Researcher: The target is the ubiquinone biosynthesis accessory factor UbiT from Escherichia coli O6:H1: MLDKLRSRIVHLGPSLLSVPVKLTPFALKRQVLEQVLSWQFRQALDDGELEFLEGRWLSIHVRDIDLQWFTSVVNGKLVVSQNAQADVSFSADASDLLMIAARKQDPDTLFFQRRLVIEGDTELGLYVKNLMDAIELEQMPKALRMMLLQLADFVEAGMKTAPETKQTSVGEPC

The starting design is an 87-residue minibinder: SPLTNQEIFVIVFMAGIAGIIILKKAAADGNLEKGIKLTKKLIKLVKNLKKMLENSPEPDQEIINYAELIIKFHKELLEMIKEKKNQ

In silico complex, binder last:
Amino acid sequence: MLDKLRSRIVHLGPSLLSVPVKLTPFALKRQVLEQVLSWQFRQALDDGELEFLEGRWLSIHVRDIDLQWFTSVVNGKLVVSQNAQADVSFSADASDLLMIAARKQDPDTLFFQRRLVIEGDTELGLYVKNLMDAIELEQMPKALRMMLLQLADFVEAGMKTAPETKQTSVGEPC
Amino acid sequence: SPLTNQEIFVIVFMAGIAGIIILKKAAADGNLEKGIKLTKKLIKLVKNLKKMLENSPEPDQEIINYAELIIKFHKELLEMIKEKKNQ
Repeated sequence: MLDKLRSRIVHLGPSLLSVPVKLTPFALKRQVLEQVLSWQFRQALDDGELEFLEGRWLSIHVRDIDLQWFTSVVNGKLVVSQNAQADVSFSADASDLLMIAARKQDPDTLFFQRRLVIEGDTELGLYVKNLMDAIELEQMPKALRMMLLQLADFVEAGMKTAPETKQTSVGEPC
Repeated sequence: SPLTNQEIFVIVFMAGIAGIIILKKAAADGNLEKGIKLTKKLIKLVKNLKKMLENSPEPDQEIINYAELIIKFHKELLEMIKEKKNQ
């Protein structure tokens, strides 16, 4: 019973649940993404840590919601484009990124598990990894941060499959 | 401090994404009632945010229209899920 219901719903899930992102006009996506990236990476931009993007494009693919865009730095500002040729790419699930930002997941663990993936030029890849290590909700304005933490709690609650935890090795911190 | 139109816009966008993630997970786990309940709460949140946008000193109709799009989409998704649950 439960397996049959789960199978039918999983088949509907990925393609159907990406539709609202696809229906959002790119101009609105760009507005949100440029603003969020600018808040998140303002300090990195001011410190010159994004110079590797001057004249270059990073492709970003958020897999679980099928959201893709390209980002660069133009005249000291982060910009988002629908189309570009990119030398380096980053892919992740939105749920994992939100958990990292809310300090509920460790990015190094997710890289090791291949849940955060960087591909392309090795040197550019190291710069992209440094950006991902810096993702935190503390970079957002206070009122927005508080609301995003509530959304992270909603997502975490929705992501839990079973209340019981598996037994881990004794002596492993978790 | 009160939320600006831009901050509300980001919250509406992220709430739309959160609803997708929650319903996708609920579908995968076969726990549609939990997913439906959480999605209804997100719709109510976005409706309240839309009211804040409409009452702003400088209303932005494009952001208001986007909040309405998010509300309508999640309502339609809930109806589809209810129909599939009844099969």

Where do they meet?

Modeller: Binder helix 1 lies along a largely hydrophobic surface that includes target Leu28, Val32, Leu144, Met147, Leu148 and Phe154, with helices 2 and 3 adding contacts. Every gain, loss or lack of change described here, like every structure, is computed rather than measured. Each candidate is compared with its parent, the best design so far.

Researcher: What does Q6N do in helix 1?

Modeller: Binder Gln6 only grazes target Gln31 and Gln35. The substitution is predicted to be strongly advantageous and joins the parent. Asn6 hydrogen-bonds to target Gln31, and the binder shifts, bringing its Glu7 against target Trp39 and Pro141. That repositioning may matter more than the bond itself.

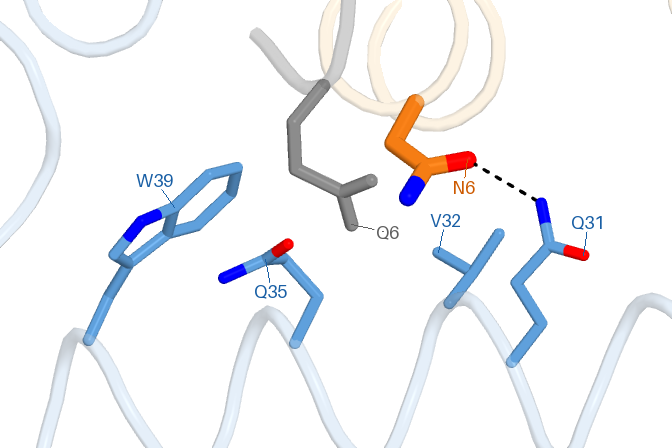
Q6N beside target Gln31, Val32, Gln35 and Trp39, with the old side chain gray, the new orange and target residues blue. Only one of the repeated predictions is pictured each time, with dashes for its possible hydrogen bonds; only those that persist from model to model count as bonds in the text.

Researcher: And E62V, in helix 3?

Modeller: Binder Glu62 rests against target Leu28. Valine is predicted to be severely damaging. It still touches Leu28, but binder Glu7 and Val10 lose target Leu144. A beta-branched side chain may suit this helix poorly.

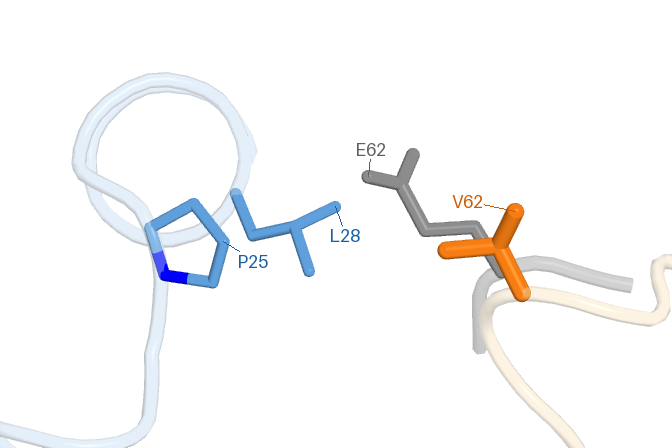
E62V beside target Pro25 and Leu28.

Researcher: How about I20E?

Modeller: Binder Ile20, in helix 1, meets target Leu16, Leu17 and Pro20. The substitution is predicted to be tolerated, and the parent stays. Glu20 touches target Val19 in a shifted pose, where new helix 1 contacts may offset those lost.

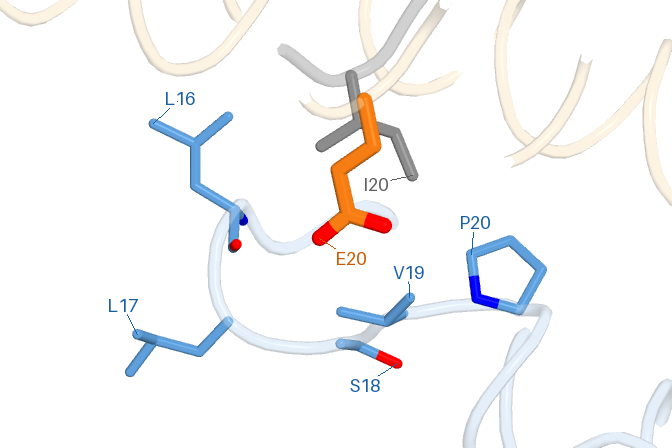
I20E beside target Leu16 through Pro20.

Researcher: What about K24L, a turn further along?

Modeller: Binder Lys24 hydrogen-bonds to the backbone of target Gly13. Replacing it is predicted to be damaging. Leu24 meets target Leu5, Ile9 and Phe154 in a different pose, suggesting that trading a polar contact for hydrophobic surface encourages another docking arrangement.

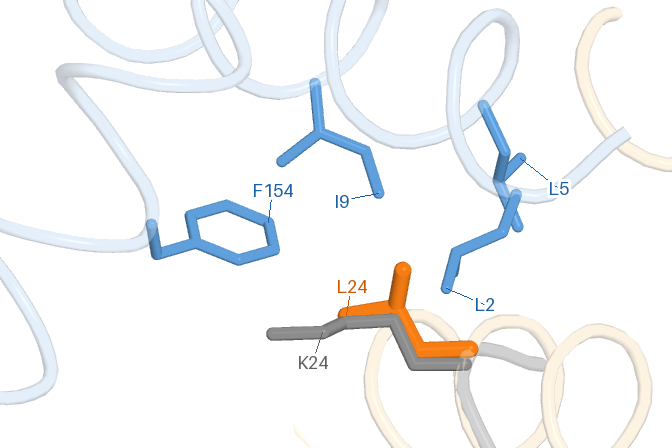
K24L with target Leu5, Ile9 and Phe154, the old binder overlaid on the new pose.

Researcher: Suppose N6K, F9V, N48K and M52Q come together?

Modeller: Binder Asn6 bonds to target Gln31, and binder Phe9 covers target Thr24, Leu28 and Val32. The helix 2 positions, 48 and 52, have no lasting contact. This set is predicted to be damaging. The binder docks differently, its Val9 on target Val19 and Leu23 and its Lys6 grazing Leu23. Lost bulk at position 9 may contribute, but that substitution is not isolated.

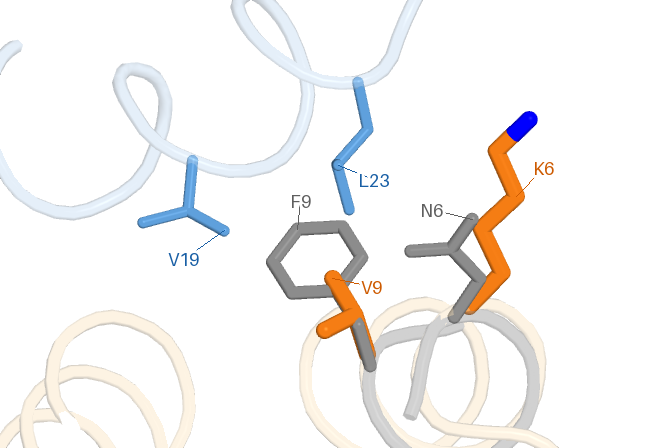
F9V and N6K with target Val19 and Leu23, the old binder overlaid on the new pose.

Researcher: What does the charge reversal K34E do?

Modeller: Binder Lys34, in helix 2, hydrogen-bonds to the backbone of target Ala157 and Lys160. The predicted effect is damaging. Glu34 touches target Thr161 instead. Glutamate cannot donate hydrogen bonds to backbone carbonyls, a plausible cost in this pose.

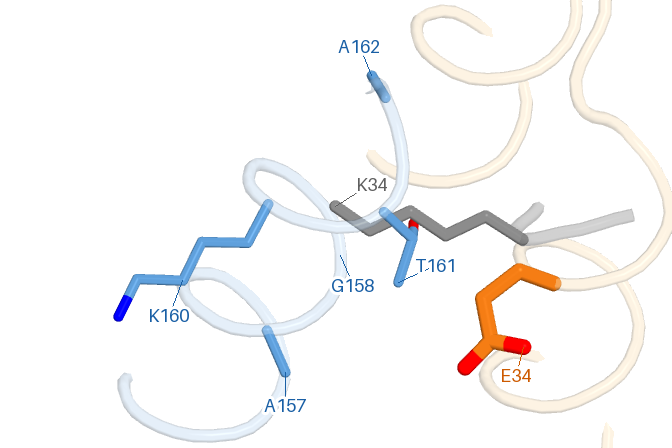
K34E beside target Ala157, Lys160 and Thr161.

Researcher: And L38Y, on the same helix?

Modeller: Binder Leu38 sits against target Phe154. Tyrosine is predicted to be very damaging. It keeps Phe154 and adds target Ala157 and Gly158, but helix 1 loses contacts with target Pro20, Ile65 and Leu144. The extra bulk may disturb packing elsewhere.

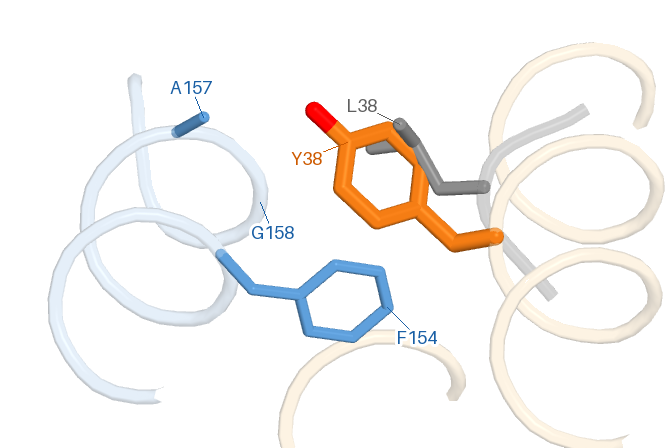
L38Y beside target Phe154, Ala157 and Gly158.

Researcher: What comes of combining N6Q, F9L, M14F and M80F?

Modeller: Binder Asn6 and Phe9 touch the target stretch from Thr24 to Val32. Binder Met14 meets target Leu148, while Met80, in binder helix 3, meets target Leu5, Arg6 and Ile9. The candidate is predicted to be severely damaging. No reliable docking emerges, so contacts cannot identify the cause.

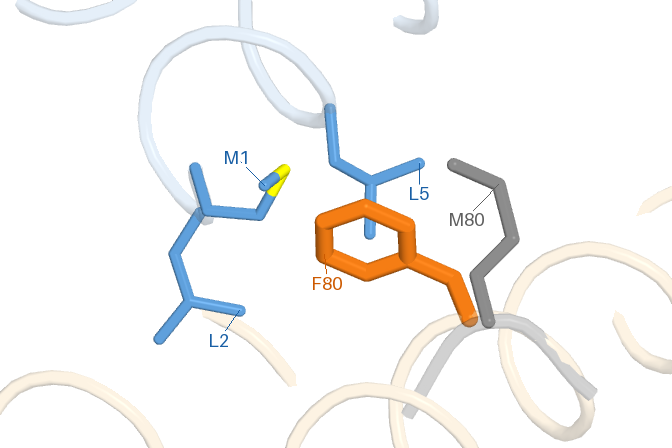
M80F with target Met1, Leu2 and Leu5, the old binder overlaid on the new pose.

Researcher: How does N31K fare?

Modeller: Binder Asn31, in the loop after helix 1, brushes target Ala162. Lysine is predicted to be damaging. It hydrogen-bonds to the backbone of target Thr161, but helix 1 contacts with target Trp39 and Gly158 disappear, perhaps outweighing that bond.

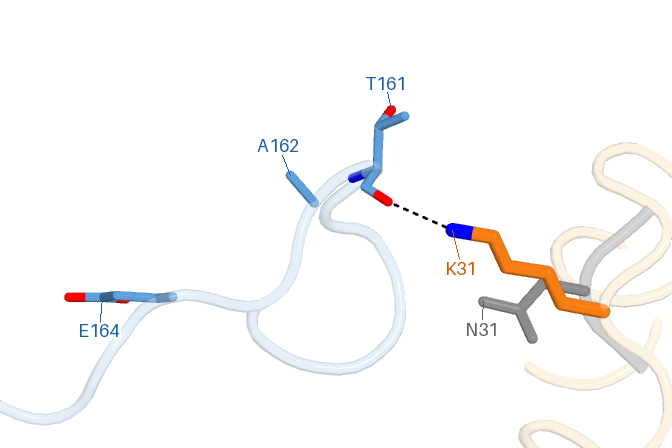
N31K beside target Thr161, Ala162 and Glu164.

Researcher: And N6Q, F9L, N31G and M80F together?

Modeller: Binder Asn6, Phe9, Asn31 and Met80 start near target Gln31, Leu28, Ala162 and Leu5, respectively. The combination is predicted to be damaging. The pose changes: binder Gln6 and Leu9 move toward target Leu23, binder Gly31 has no lasting contact, and binder Phe80 meets target Leu2, Leu5 and Ile9. Their effects cannot be separated here.

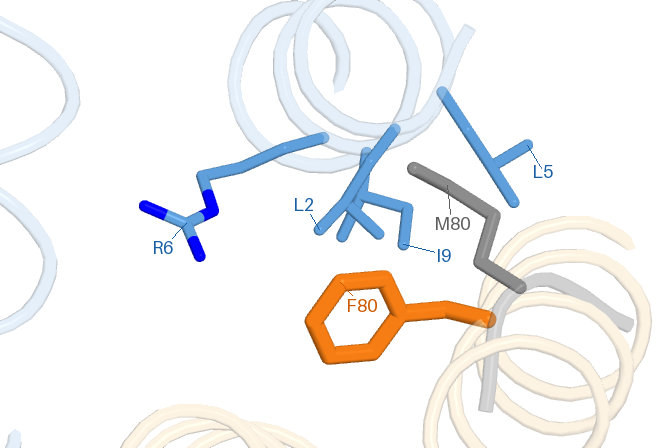
M80F with target Leu2, Leu5, Arg6 and Ile9, the old binder overlaid on the new pose.

Researcher: What about M80F alone?

Modeller: Binder Met80 lies against target Leu5, Arg6 and Ile9. By itself, the substitution is predicted to be severely damaging. The pose becomes uncertain, so poor accommodation of a rigid ring in place of flexible methionine is only a guess.

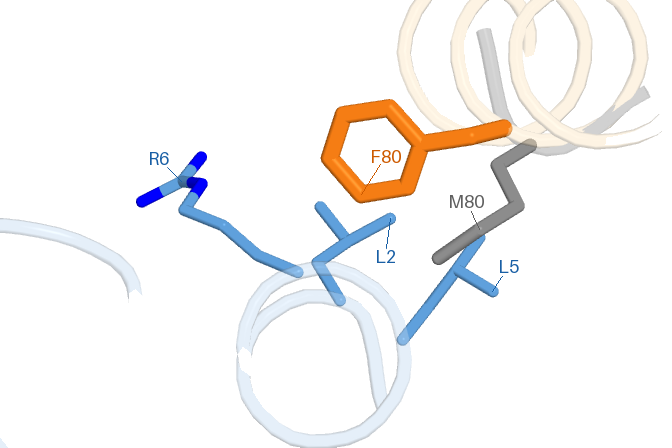
M80F with target Leu2, Leu5 and Arg6, the old binder overlaid on the new pose.

Researcher: What does S1G do?

Modeller: The binder's terminal Ser1 skims target Ala143. Glycine is predicted to be tolerated, without replacing the parent. It skims the same residue, so the serine side chain probably contributes little.

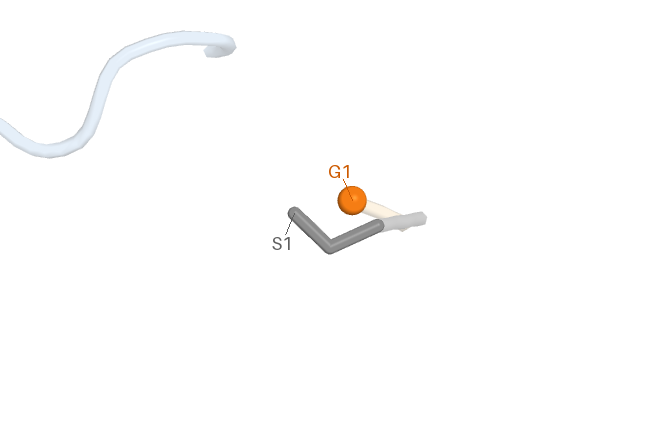
S1G, with no target residue close enough to draw.

Researcher: And N6K on its own?

Modeller: Binder Asn6 hydrogen-bonds to target Gln31. The prediction is that lysine is tolerated, leaving the parent unchanged. Lys6 only brushes target Gln31 and Gln35, so the bond appears dispensable.

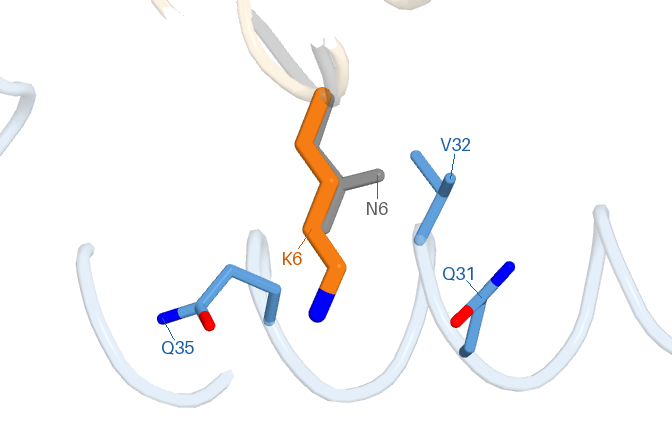
N6K beside target Gln31, Val32 and Gln35.

Researcher: How about M14F alone?

Modeller: Binder Met14, midway along helix 1, touches target Leu148. Phenylalanine is predicted to be strongly advantageous and enters the parent. The ring reaches target Val32, Val36 and Leu144, probably filling hydrophobic space between target helices. The pose shifts, and binder Asn6 gains a hydrogen bond to target Gln35. The earlier combination masked this benefit.

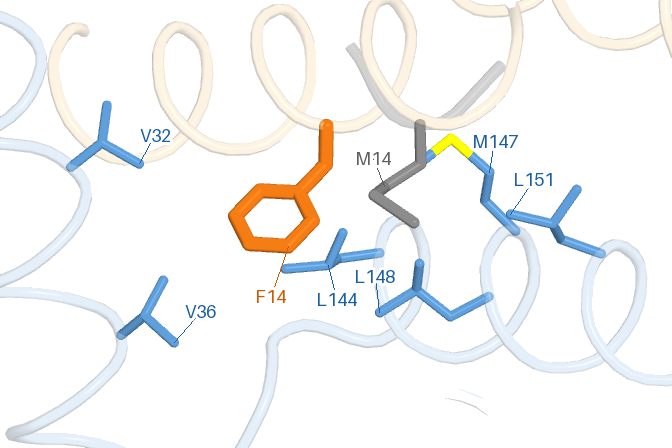
M14F beside target Val32, Val36, Leu144 and Leu148.

Researcher: What happens with G16Q?

Modeller: Binder Gly16, in helix 1, scarcely reaches target Pro20. Glutamine is predicted to be damaging. It only grazes target Pro20 and Val21, while the binder shifts and its Asn6 loses the bond to target Gln35. Making room for the side chain may displace the helix.

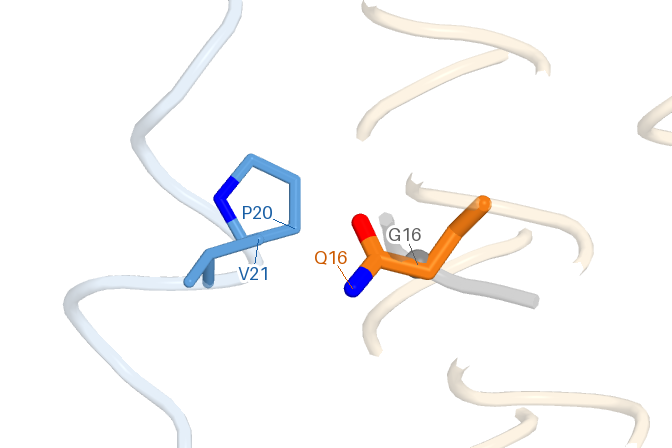
G16Q beside target Pro20 and Val21.

Researcher: And E62Y?

Modeller: In this parent, binder Glu62 just brushes target Leu28. Tyrosine is predicted to be slightly advantageous and is carried forward. It rests more fully on Leu28, plausibly offering a broad hydrophobic face without valine's beta-branching.

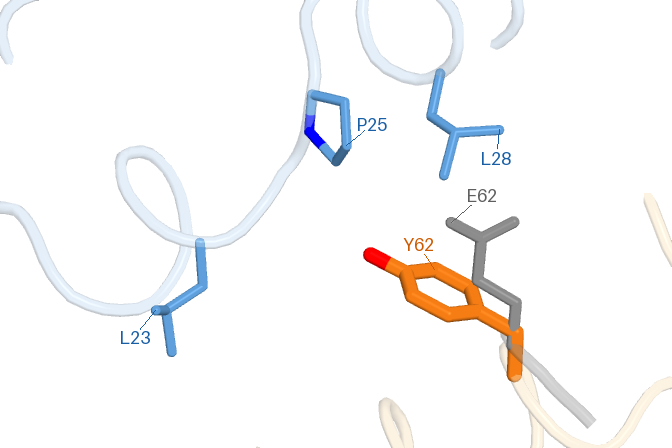
E62Y beside target Leu23, Pro25 and Leu28.

Researcher: What about F9L, G16Q, N31L and K34E together?

Modeller: Binder Phe9 touches target Leu28 and Val32, and binder Lys34 now meets target Phe154. Binder Gly16 grazes target Pro20, as binder Asn31 does target Phe154 and Gly158. The set is predicted to be slightly advantageous and becomes the parent.

Leu9 adds target Gln31, Gln16 hydrogen-bonds to the backbone of target Pro20, Leu31 covers target Phe154, Ala157 and Gly158, and Glu34 keeps Phe154. Binder Lys34 had already lost its backbone bonds, perhaps making it cheaper to replace. No single substitution can take the credit, and context seems to matter, since G16Q and K34E were each damaging alone.

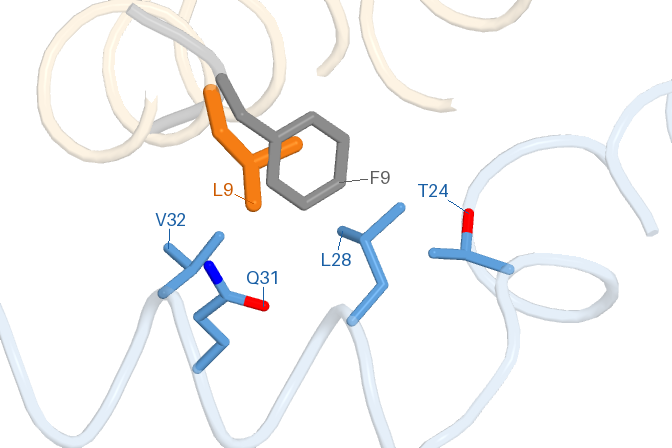
F9L beside target Thr24, Leu28, Gln31 and Val32.

Researcher: How do I11V, Q16I, D29F and F73I fare as a set?

Modeller: Binder Ile11 touches target Leu144, binder Asp29 touches target Gly158, and binder Gln16 and Phe73 meet target Pro20. Together they are predicted to be slightly damaging. Those partners remain and Phe29 adds target Ala162, but Ile16 cannot make the backbone hydrogen bond. That loss, or the smaller side chains at 11 and 73, could be responsible.

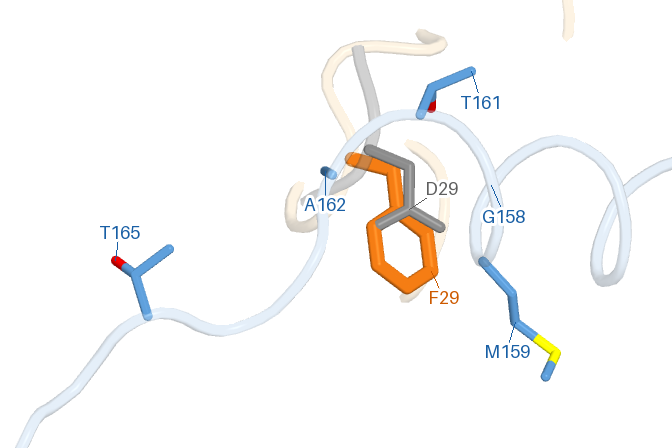
D29F beside target Gly158, Met159 and Ala162.

Researcher: And L69E, in helix 3?

Modeller: Binder Leu69 lightly touches target Leu2. Glutamate is predicted to be tolerated, and the parent stays. Glu69 has no lasting target contact, suggesting a peripheral position. Binder Gln16 also loses its backbone bond, so that bond may count for little.

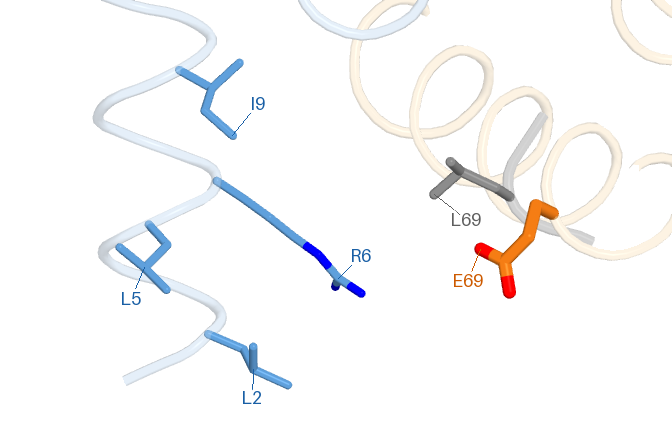
L69E beside target Leu2, Leu5, Arg6 and Ile9.

Researcher: Which design comes out best overall?

Modeller: The one carrying Q6N, F9L, M14F, G16Q, N31L, K34E and E62Y, which is predicted to be far better than the start and has a confidently modelled interface: SPLTNNEILVIVFFAQIAGIIILKKAAADGLLEEGIKLTKKLIKLVKNLKKMLENSPEPDQYIINYAELIIKFHKELLEMIKEKKNQ

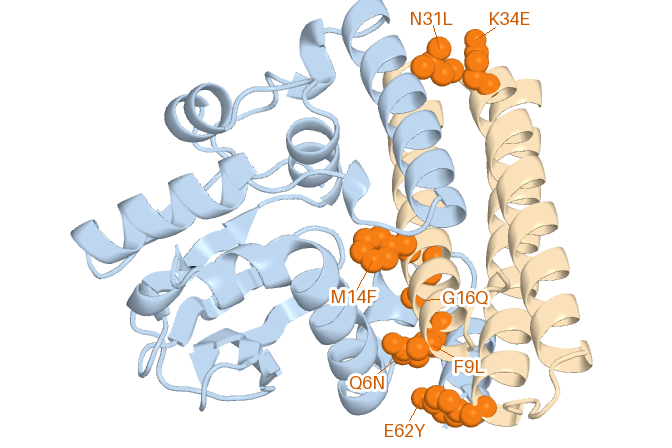
The final complex, with the target pale blue, the binder pale orange and side chains that differ from the start as orange spheres.

Researcher: What does this target want from a binder?

Modeller: The predictions favor a hydrophobic face on helix 1, with an aromatic ring at position 14 among target Val32, Val36, Leu144 and Leu148. Binder Leu9, Val10, Phe13, Ile17, Ile21 and Ile22 extend that face. Near target Gln31 and Gln35, position 6 does better with asparagine than glutamine, though lysine is tolerated. On the flanks, the predictions favor keeping binder Leu38 against target Phe154 and, slightly, tyrosine at 62 against target Leu28. Binder Gln16, Leu31 and Glu34 are supported only in combination with Leu9.

They disfavor aromatic replacements at binder positions 38 and 80, valine at 62 and leucine at 24, while positions 20 and 69 accept glutamate. Above all, they favor judging a side chain by the whole interface, because a new local contact can come with losses along helix 1.